Minibinder design against a lysidine-tRNA(Ile) synthetase C-terminal domain-containing protein

Target sequence, from a bioreactor metagenome: MPFVIGVETVTPRGTWHSERTDAWHLPKDGFEAFLDLEKLPGDLVVRSRRDKDRFYPLGAPGEKKLGDVLTDKKIAKERRDIPLLCSGNQVYFACGLTISEHAKVTPGTQKILHIICNRGTMD

Starting binder: SEKEKIKQYKILDAFQQLQFVLPSLENMEEPNEELIKVLKELVEALRDYAEGKISLSQLEEAFSRVEAFIGDDRVKKVKEIKKELIKVLQ

The two are predicted to dock like this:
């Protein structure tokens, strides 16, 4: 499902709201994200995970397979259907968990993608 | 100031890393409810610190309550987050 900034992305797991901004605040939870827009490719999609997905979660020592990230964190099998913001096999935001180190906001960031994922009955 | 801007971004980085630790604990097959509680308190303490509502000493006390849970890899991560954050806050 193509991701378009400022256009709601409706999925079976929730609605993604996004905007371009130049400011950030401390996120409410893992369903809210601030990403450096200039570090993101132009062909972003929202989808479920695939076998070859790679993820460099914020604060991790390096990038690895998303499946290995979930296993290493001991995420319950029934909670592994996590909506992903991706380009190709690269994950930039795992909704409800964290963002990628590849696109984190830094003091040099000028353009920010702000995402809120509103879940219906998943809480 | 540039020094204050760097400090604010380090707080954001630490906060987001702590928020990743929390959902990883909550989504485990056998969640540690006591650790989840003190971690939630730490997340809110860091938010309160960033807003000027509590002292650095009070923030350090919130870290210490999480650090008391020995033998959990997630606590090791929290210790690493604290170490990197304190370098900037001092």
């Amino acid at each position: 499902m193509p991701f378009v900034i400022g256009v709601e992305t409706v999925t079976p797991r929730g609605t993604w709201h996004s905007e371009r901004t130049d400011a950030w605040h401390l996120p409410k939870d893992g369903f809210e994200a601030f990403l450096d827009l200039e570090k993101l490719p132009g062909d972003l999609v929202v989808r479920s995970r695939r076998d070859k997905d790679r993820f460099y979660p914020l604060g991790a020592p390096g990038e690895k397979k998303l499946g290995d990230v979930l296993t290493d964190k001991k995420i319950a099998k029934e909670r592994r259907d996590i909506p992903l913001l991706c380009s190709g096999n690269q994950v930039y935001f795992a909704c409800g968990l964290t963002i990628s180190e590849h696109a984190k906001v830094t003091p040099g960031t000028q353009k920010i993608l702000h995402i809120i994922c509103n879940r219906g009955t998943m809480d | 100031s540039e020094k204050e801007k760097i400090k604010q971004y380090k707080i954001l980085d630490a906060f987001q890393q702590l928020q990743f630790v929390l959902p990883s604990l909550e989504n485990m097959e056998e969640p540690n409810e006591e650790l989840i509680k003190v971690l939630k308190e730490l997340v809110e303490a860091l938010r309160d610190y960033a807003e000027g509502k509590i002292s650095l000493s009070q923030l350090e006390e919130a870290f210490s309550r999480v650090e008391a849970f020995i033998g959990d890899d997630r606590v090791k991560k929290v210790k690493e987050i604290k170490k990197e954050l304190i370098k900037v806050l001092q």

All structures and effects described here were predicted rather than measured, and real binding may differ.

Benchmarked against the starting binder, the L12->I candidate ranked far lower for predicted binding. In the binder's first helix, L12 had rested against target W24, L26 and V105. Isoleucine lost V105, and the salt bridge from binder D13 to target K104 also disappeared. Branching close to the backbone probably suited this hydrophobic patch poorly.

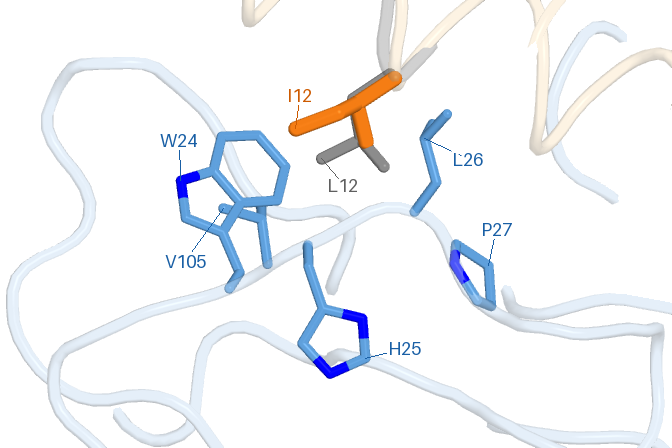
L12->I near target W24, L26 and V105, with the old side chain gray, the new one orange and target residues blue. The close-ups each come from a single predicted structure, whose polar contacts are dashed; the discussion ignores those that don't recur across predictions.

Given F15->M, the candidate was expected to fall short of the running best. Both side chains touched target L26 and P27 from the first helix, but a flat, rigid ring may have covered them better than flexible methionine.

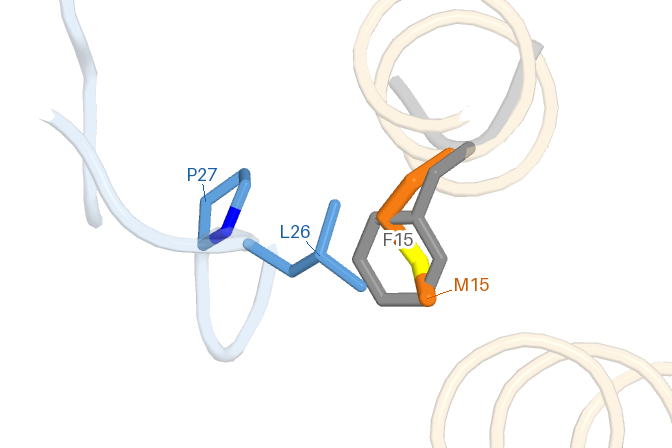
F15->M beside target L26 and P27.

Bearing Q8->F, early in the first helix, the binder was predicted to bind less strongly. Phenylalanine lay against target W24 just as glutamine had, so the contacts did not explain the drop.

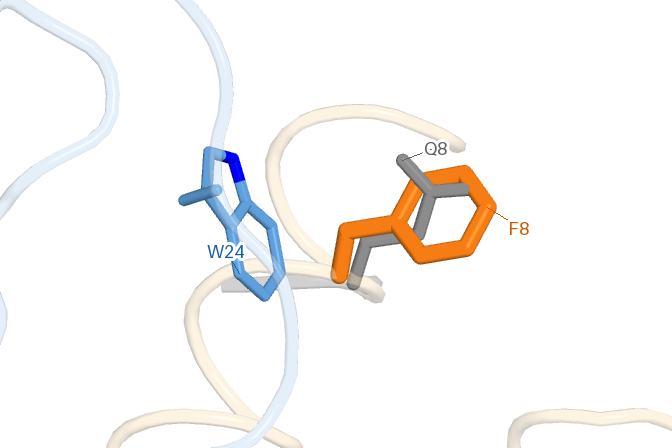
Q8->F beside target W24.

The Q8->Y candidate came out much worse in modelled binding. It too kept the contact with target W24. Together with the phenylalanine result, this suggested that a bulky ring fitted here less well than slender, polar glutamine.

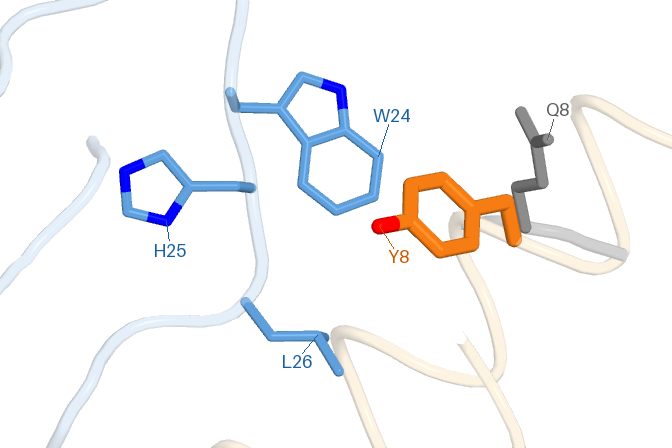
Q8->Y near target W24, H25 and L26.

According to the model, Q17->F likely diminished binding greatly. Q17, midway along the first helix, had touched target L58 and G59, whereas phenylalanine met only G59. The ring may have been too stiff to settle along this loop.

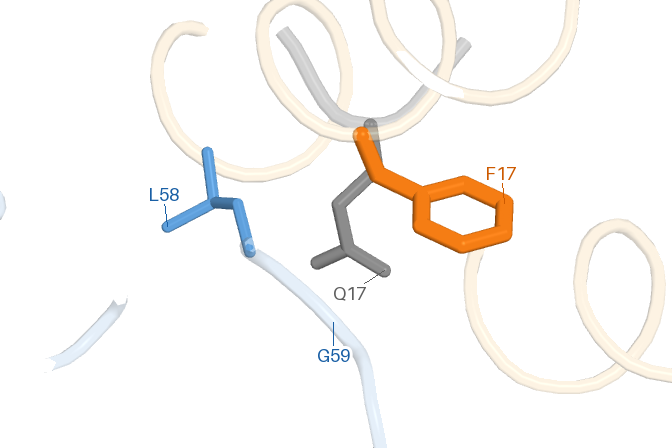
Q17->F near target L58 and G59.

Against the running best, the Q16->K candidate ranked lower for predicted binding. Lysine kept glutamine's contacts with target P27 and L58, but elsewhere binder L12 lost target V105, and binder N27 and E29 lost target A76. A positive charge at the middle of the helix perhaps unsettled its overall fit.

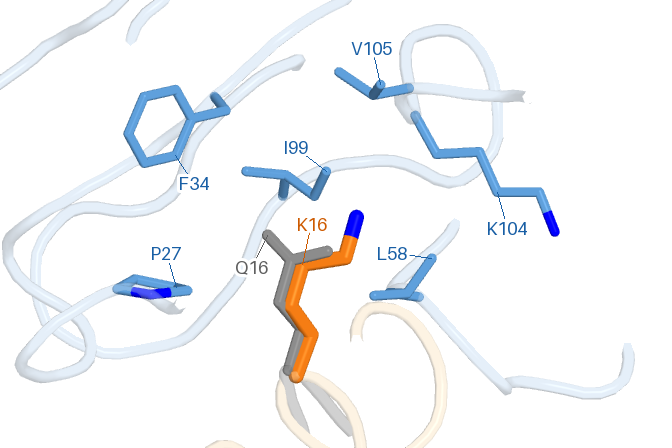
Q16->K among target P27, L58, I99 and K104.

Given N27->M, the candidate was expected to surpass the running best. At the end of the first helix, asparagine had touched target I75 and R79 and made a backbone hydrogen bond with A76. Methionine kept these and reached target I82, while the backbones of binder residues 27 and 28 gained hydrogen bonds to target R79. A longer, nonpolar side chain plausibly suited the isoleucines. The mutation was carried forward.

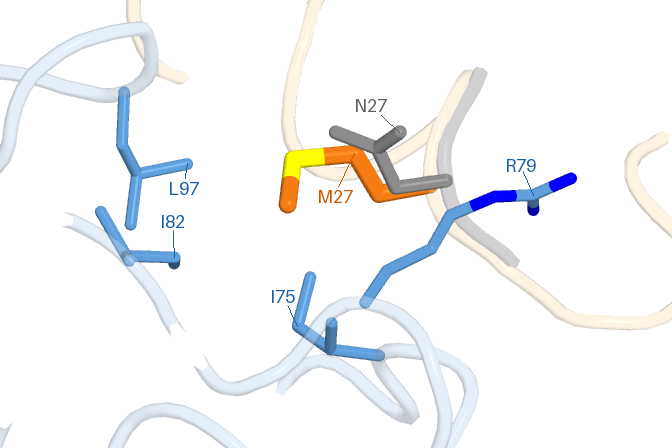
N27->M among target I75, R79, I82 and L97.

With K5->Y, the binder's predicted strength was essentially unchanged. Near the start of the first helix, either residue touched target P107 and hydrogen-bonded to its backbone. The ring brought no new partner, and lysine stayed.

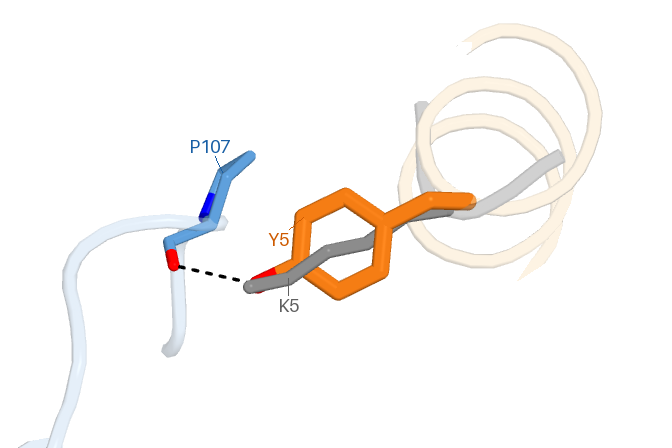
K5->Y beside target P107.

The M27->K candidate fared worse in computed binding. Lysine preserved the backbone hydrogen bonds and the contacts with target I75 and R79, but traded I82 for L97. Its charge was probably unwelcome among hydrophobic side chains and beside positive R79.

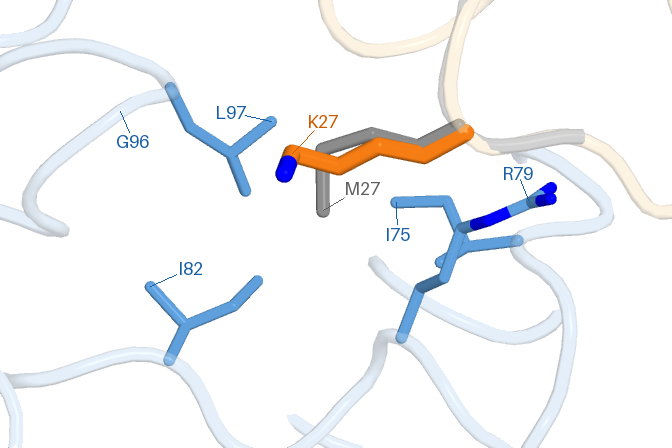
M27->K among target I75, R79, I82 and L97.

The model indicated that L12->N likely weakened binding. Like isoleucine, asparagine held target W24 and L26 but missed V105. Binder K5 also stopped packing against target P107, while binder Q8 lost its contact and Y9 its hydrogen bond with target W24. Leucine's shape and reach seemed to help seat this end of the helix.

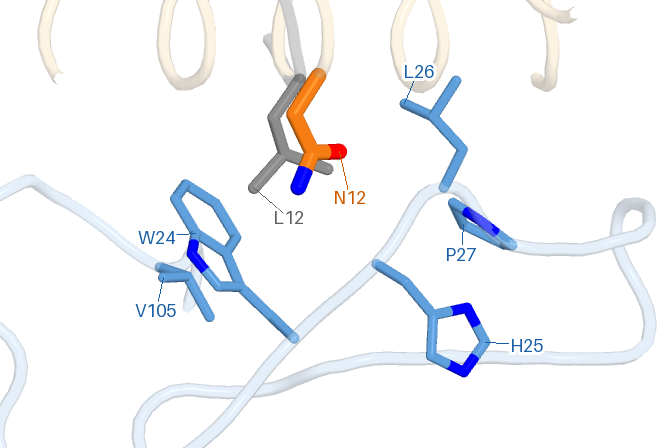
L12->N near target W24, L26 and V105.

Compared with the running best, the Q19->K candidate ranked far lower for predicted binding. From the first helix, both residues hydrogen-bonded to the backbone of target K28 and touched D29, and lysine formed no salt bridge with that aspartate. Binder R74 even gained a contact with target K73, leaving the large drop unexplained.

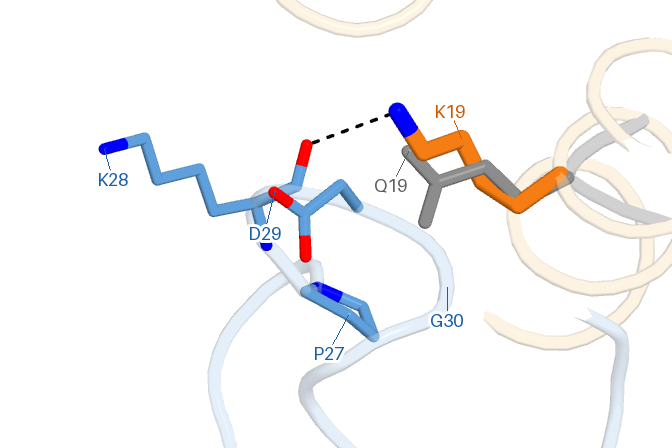
Q19->K near target P27, K28 and D29.

Given R47->H, the candidate was expected to trail the running best. Arginine had reached from the second helix to hydrogen-bond with the backbone of target L26 and P27. Histidine, probably too short to do so, merely touched L26. Binder Q16 and Q19 also lost contacts with that loop, and binder K5 stopped packing against target P107.

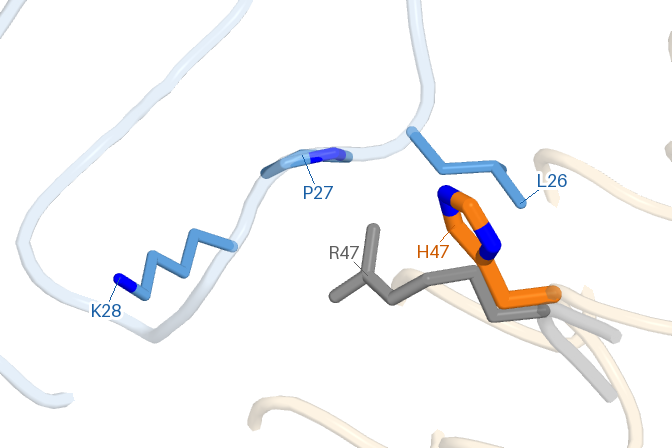
R47->H near target L26, P27 and K28.

Carrying M27->W, the binder was predicted to bind about as strongly as the running best. Tryptophan kept methionine's packing partners and added target G96 and L97, and binder E29 gained a backbone hydrogen bond with target K74. However, binder residues 27 and 28 lost their hydrogen bonds to target R79. Gains and losses may have cancelled, and methionine stayed.

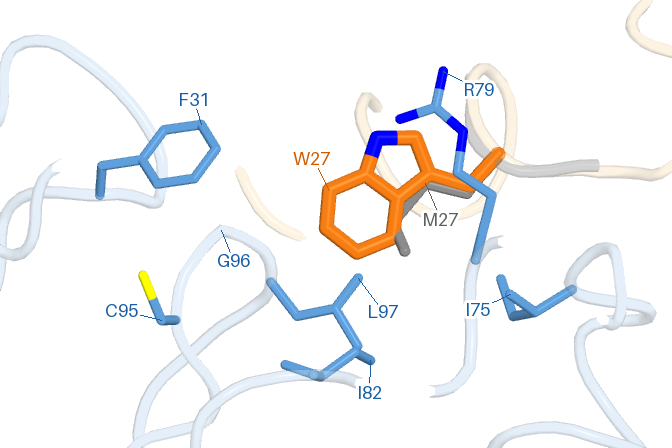
M27->W among target I75, R79, I82, G96 and L97.

The M28->E candidate did better in modelled binding. In the loop after the first helix, glutamate retained methionine's contact with target K74 and its backbone hydrogen bond to R79. Binder S24 replaced binder R74 in hydrogen-bonding to the backbone of target K73, and R74 now touched target K74, although binder I11 lost target L26 and binder M27 lost target I82. A negative charge plausibly suited this lysine-rich stretch, even without a salt bridge. E28 joined M27 in the running best.

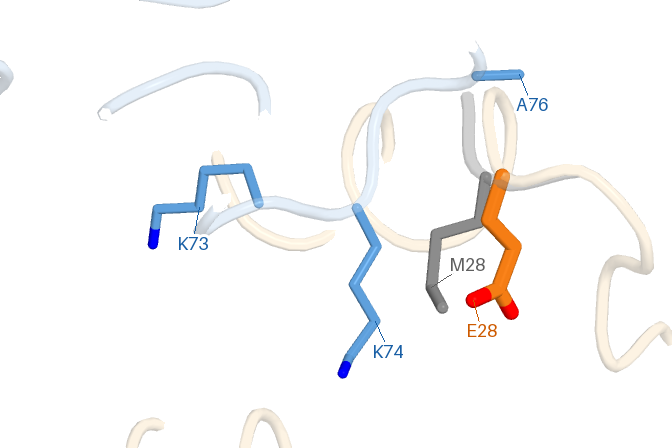
M28->E near target K73, K74 and A76.

By the model's account, K5->I likely had little effect on binding. Binder K5 by then only grazed target P107, as did isoleucine. This edge position appeared tolerant, and lysine was retained.

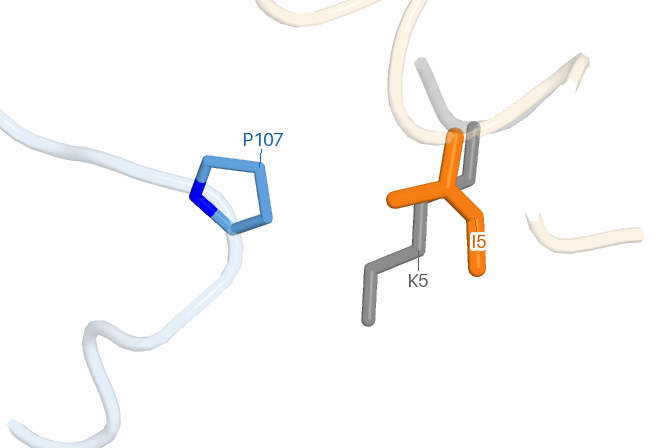
K5->I beside target P107.

Set against the running best, the R74->D candidate ranked lower for predicted binding. In the binder's fourth helix, arginine had touched target K74, whereas aspartate formed a salt bridge with target K73. Binder K77 gained a contact with target G59, but binder Q19, S24 and E26 lost hydrogen bonds to target P27, K73 and R79, respectively. The new charge pair apparently did not compensate.

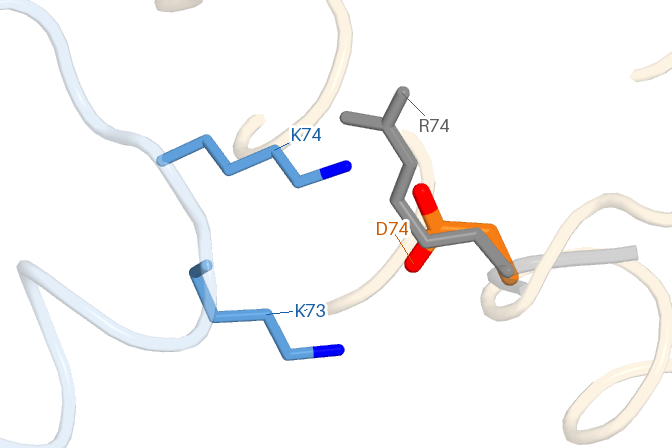
Binder R74->D near target K73 and K74.

Given E29->M, the candidate was expected to fall far short of the running best. Binder E29, in the loop after the first helix, had sat near the like charge of target E78. Methionine removed that pairing but only brushed target A76 and E78. Binder M27 gained target L97 and binder R74 lost target K74, shifts that hardly accounted for so large a drop.

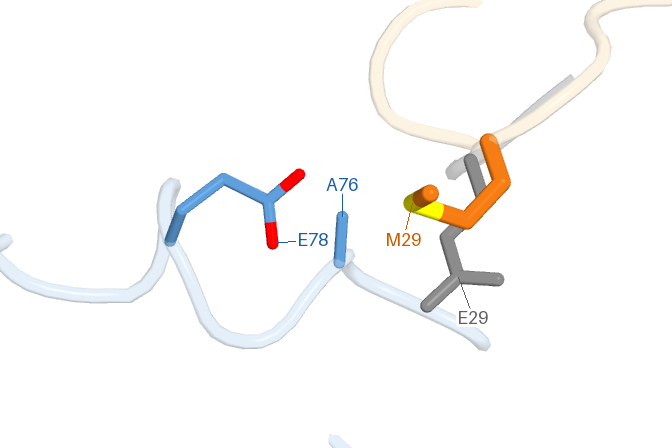
E29->M near target A76 and E78.

With E29->I, the binder was predicted to bind less strongly. Isoleucine found no lasting partner on the target. Binder K77 gained target G59, but binder E28 lost its hydrogen bond to target R79, and binder R74 again lost target K74. Both replacements suggested that this loop preferred a polar or acidic residue, despite the nearby target E78.

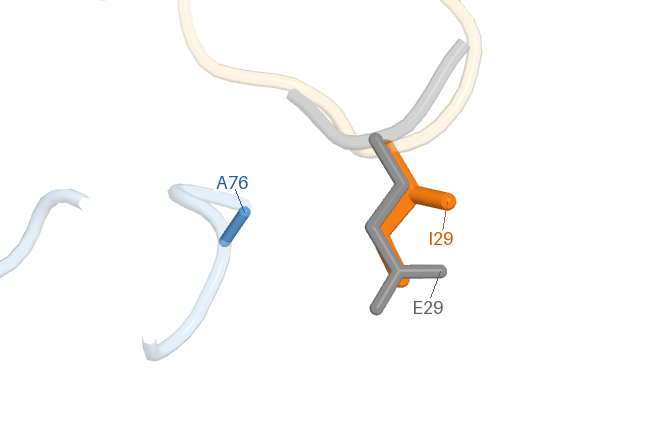
E29->I near target A76.

The P23->A candidate came out ahead in computed binding. Both residues touched target L97 from late in the first helix. Binder M27 regained target I82, while binder S24 and E26 lost their hydrogen bonds to target K73 and R79, and binder R74 stopped packing against target K74. Proline lacks the backbone NH that a helix uses for hydrogen bonding, so alanine may have helped by making the helix more regular. The mutation was kept.

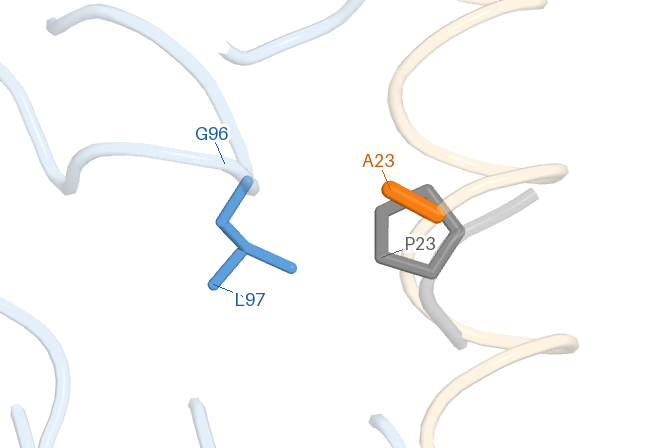
P23->A near target G96 and L97.

The best design overall combined N27->M, M28->E and P23->A. It was predicted to bind far better than the starting binder, with a confidently modelled interface.

Final binder: SEKEKIKQYKILDAFQQLQFVLASLEMEEEPNEELIKVLKELVEALRDYAEGKISLSQLEEAFSRVEAFIGDDRVKKVKEIKKELIKVLQ

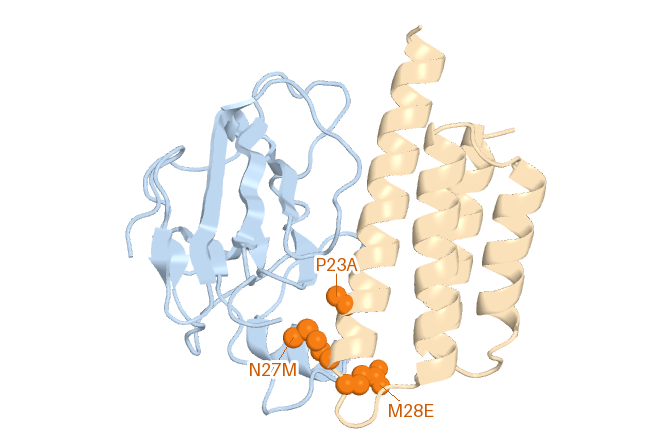
The final complex, with the target pale blue, the binder pale orange and side chains that differ from the start as orange spheres.

The predictions favored a binder whose long first helix carried most of the interface. Binder L12 and F15, alongside the untested Y9, covered the hydrophobic patch formed by target W24, L26, P27 and V105, with leucine preferred at 12 and an aromatic ring at 15. Glutamine was preferred at binder positions 8, 16, 17 and 19, and the long R47 supplied hydrogen bonds to the target backbone. Binder F20, against target P57, K73, L97 and T98, and the salt bridge from binder D13 to target K104 were also present, though neither binder residue was varied.

At the far end of the helix, the predictions favored alanine over proline at binder position 23, a large, mostly nonpolar side chain such as methionine or tryptophan at 27 against target I75 and I82, and glutamate at 28 and 29 near the positively charged target K74 and R79. Binder position 5 accepted varied side chains. The choices to avoid, as modelled, were aromatic rings at 8 and 17, lysine at 16, 19 and 27, histidine at 47, hydrophobic residues at 29 and aspartate at 74.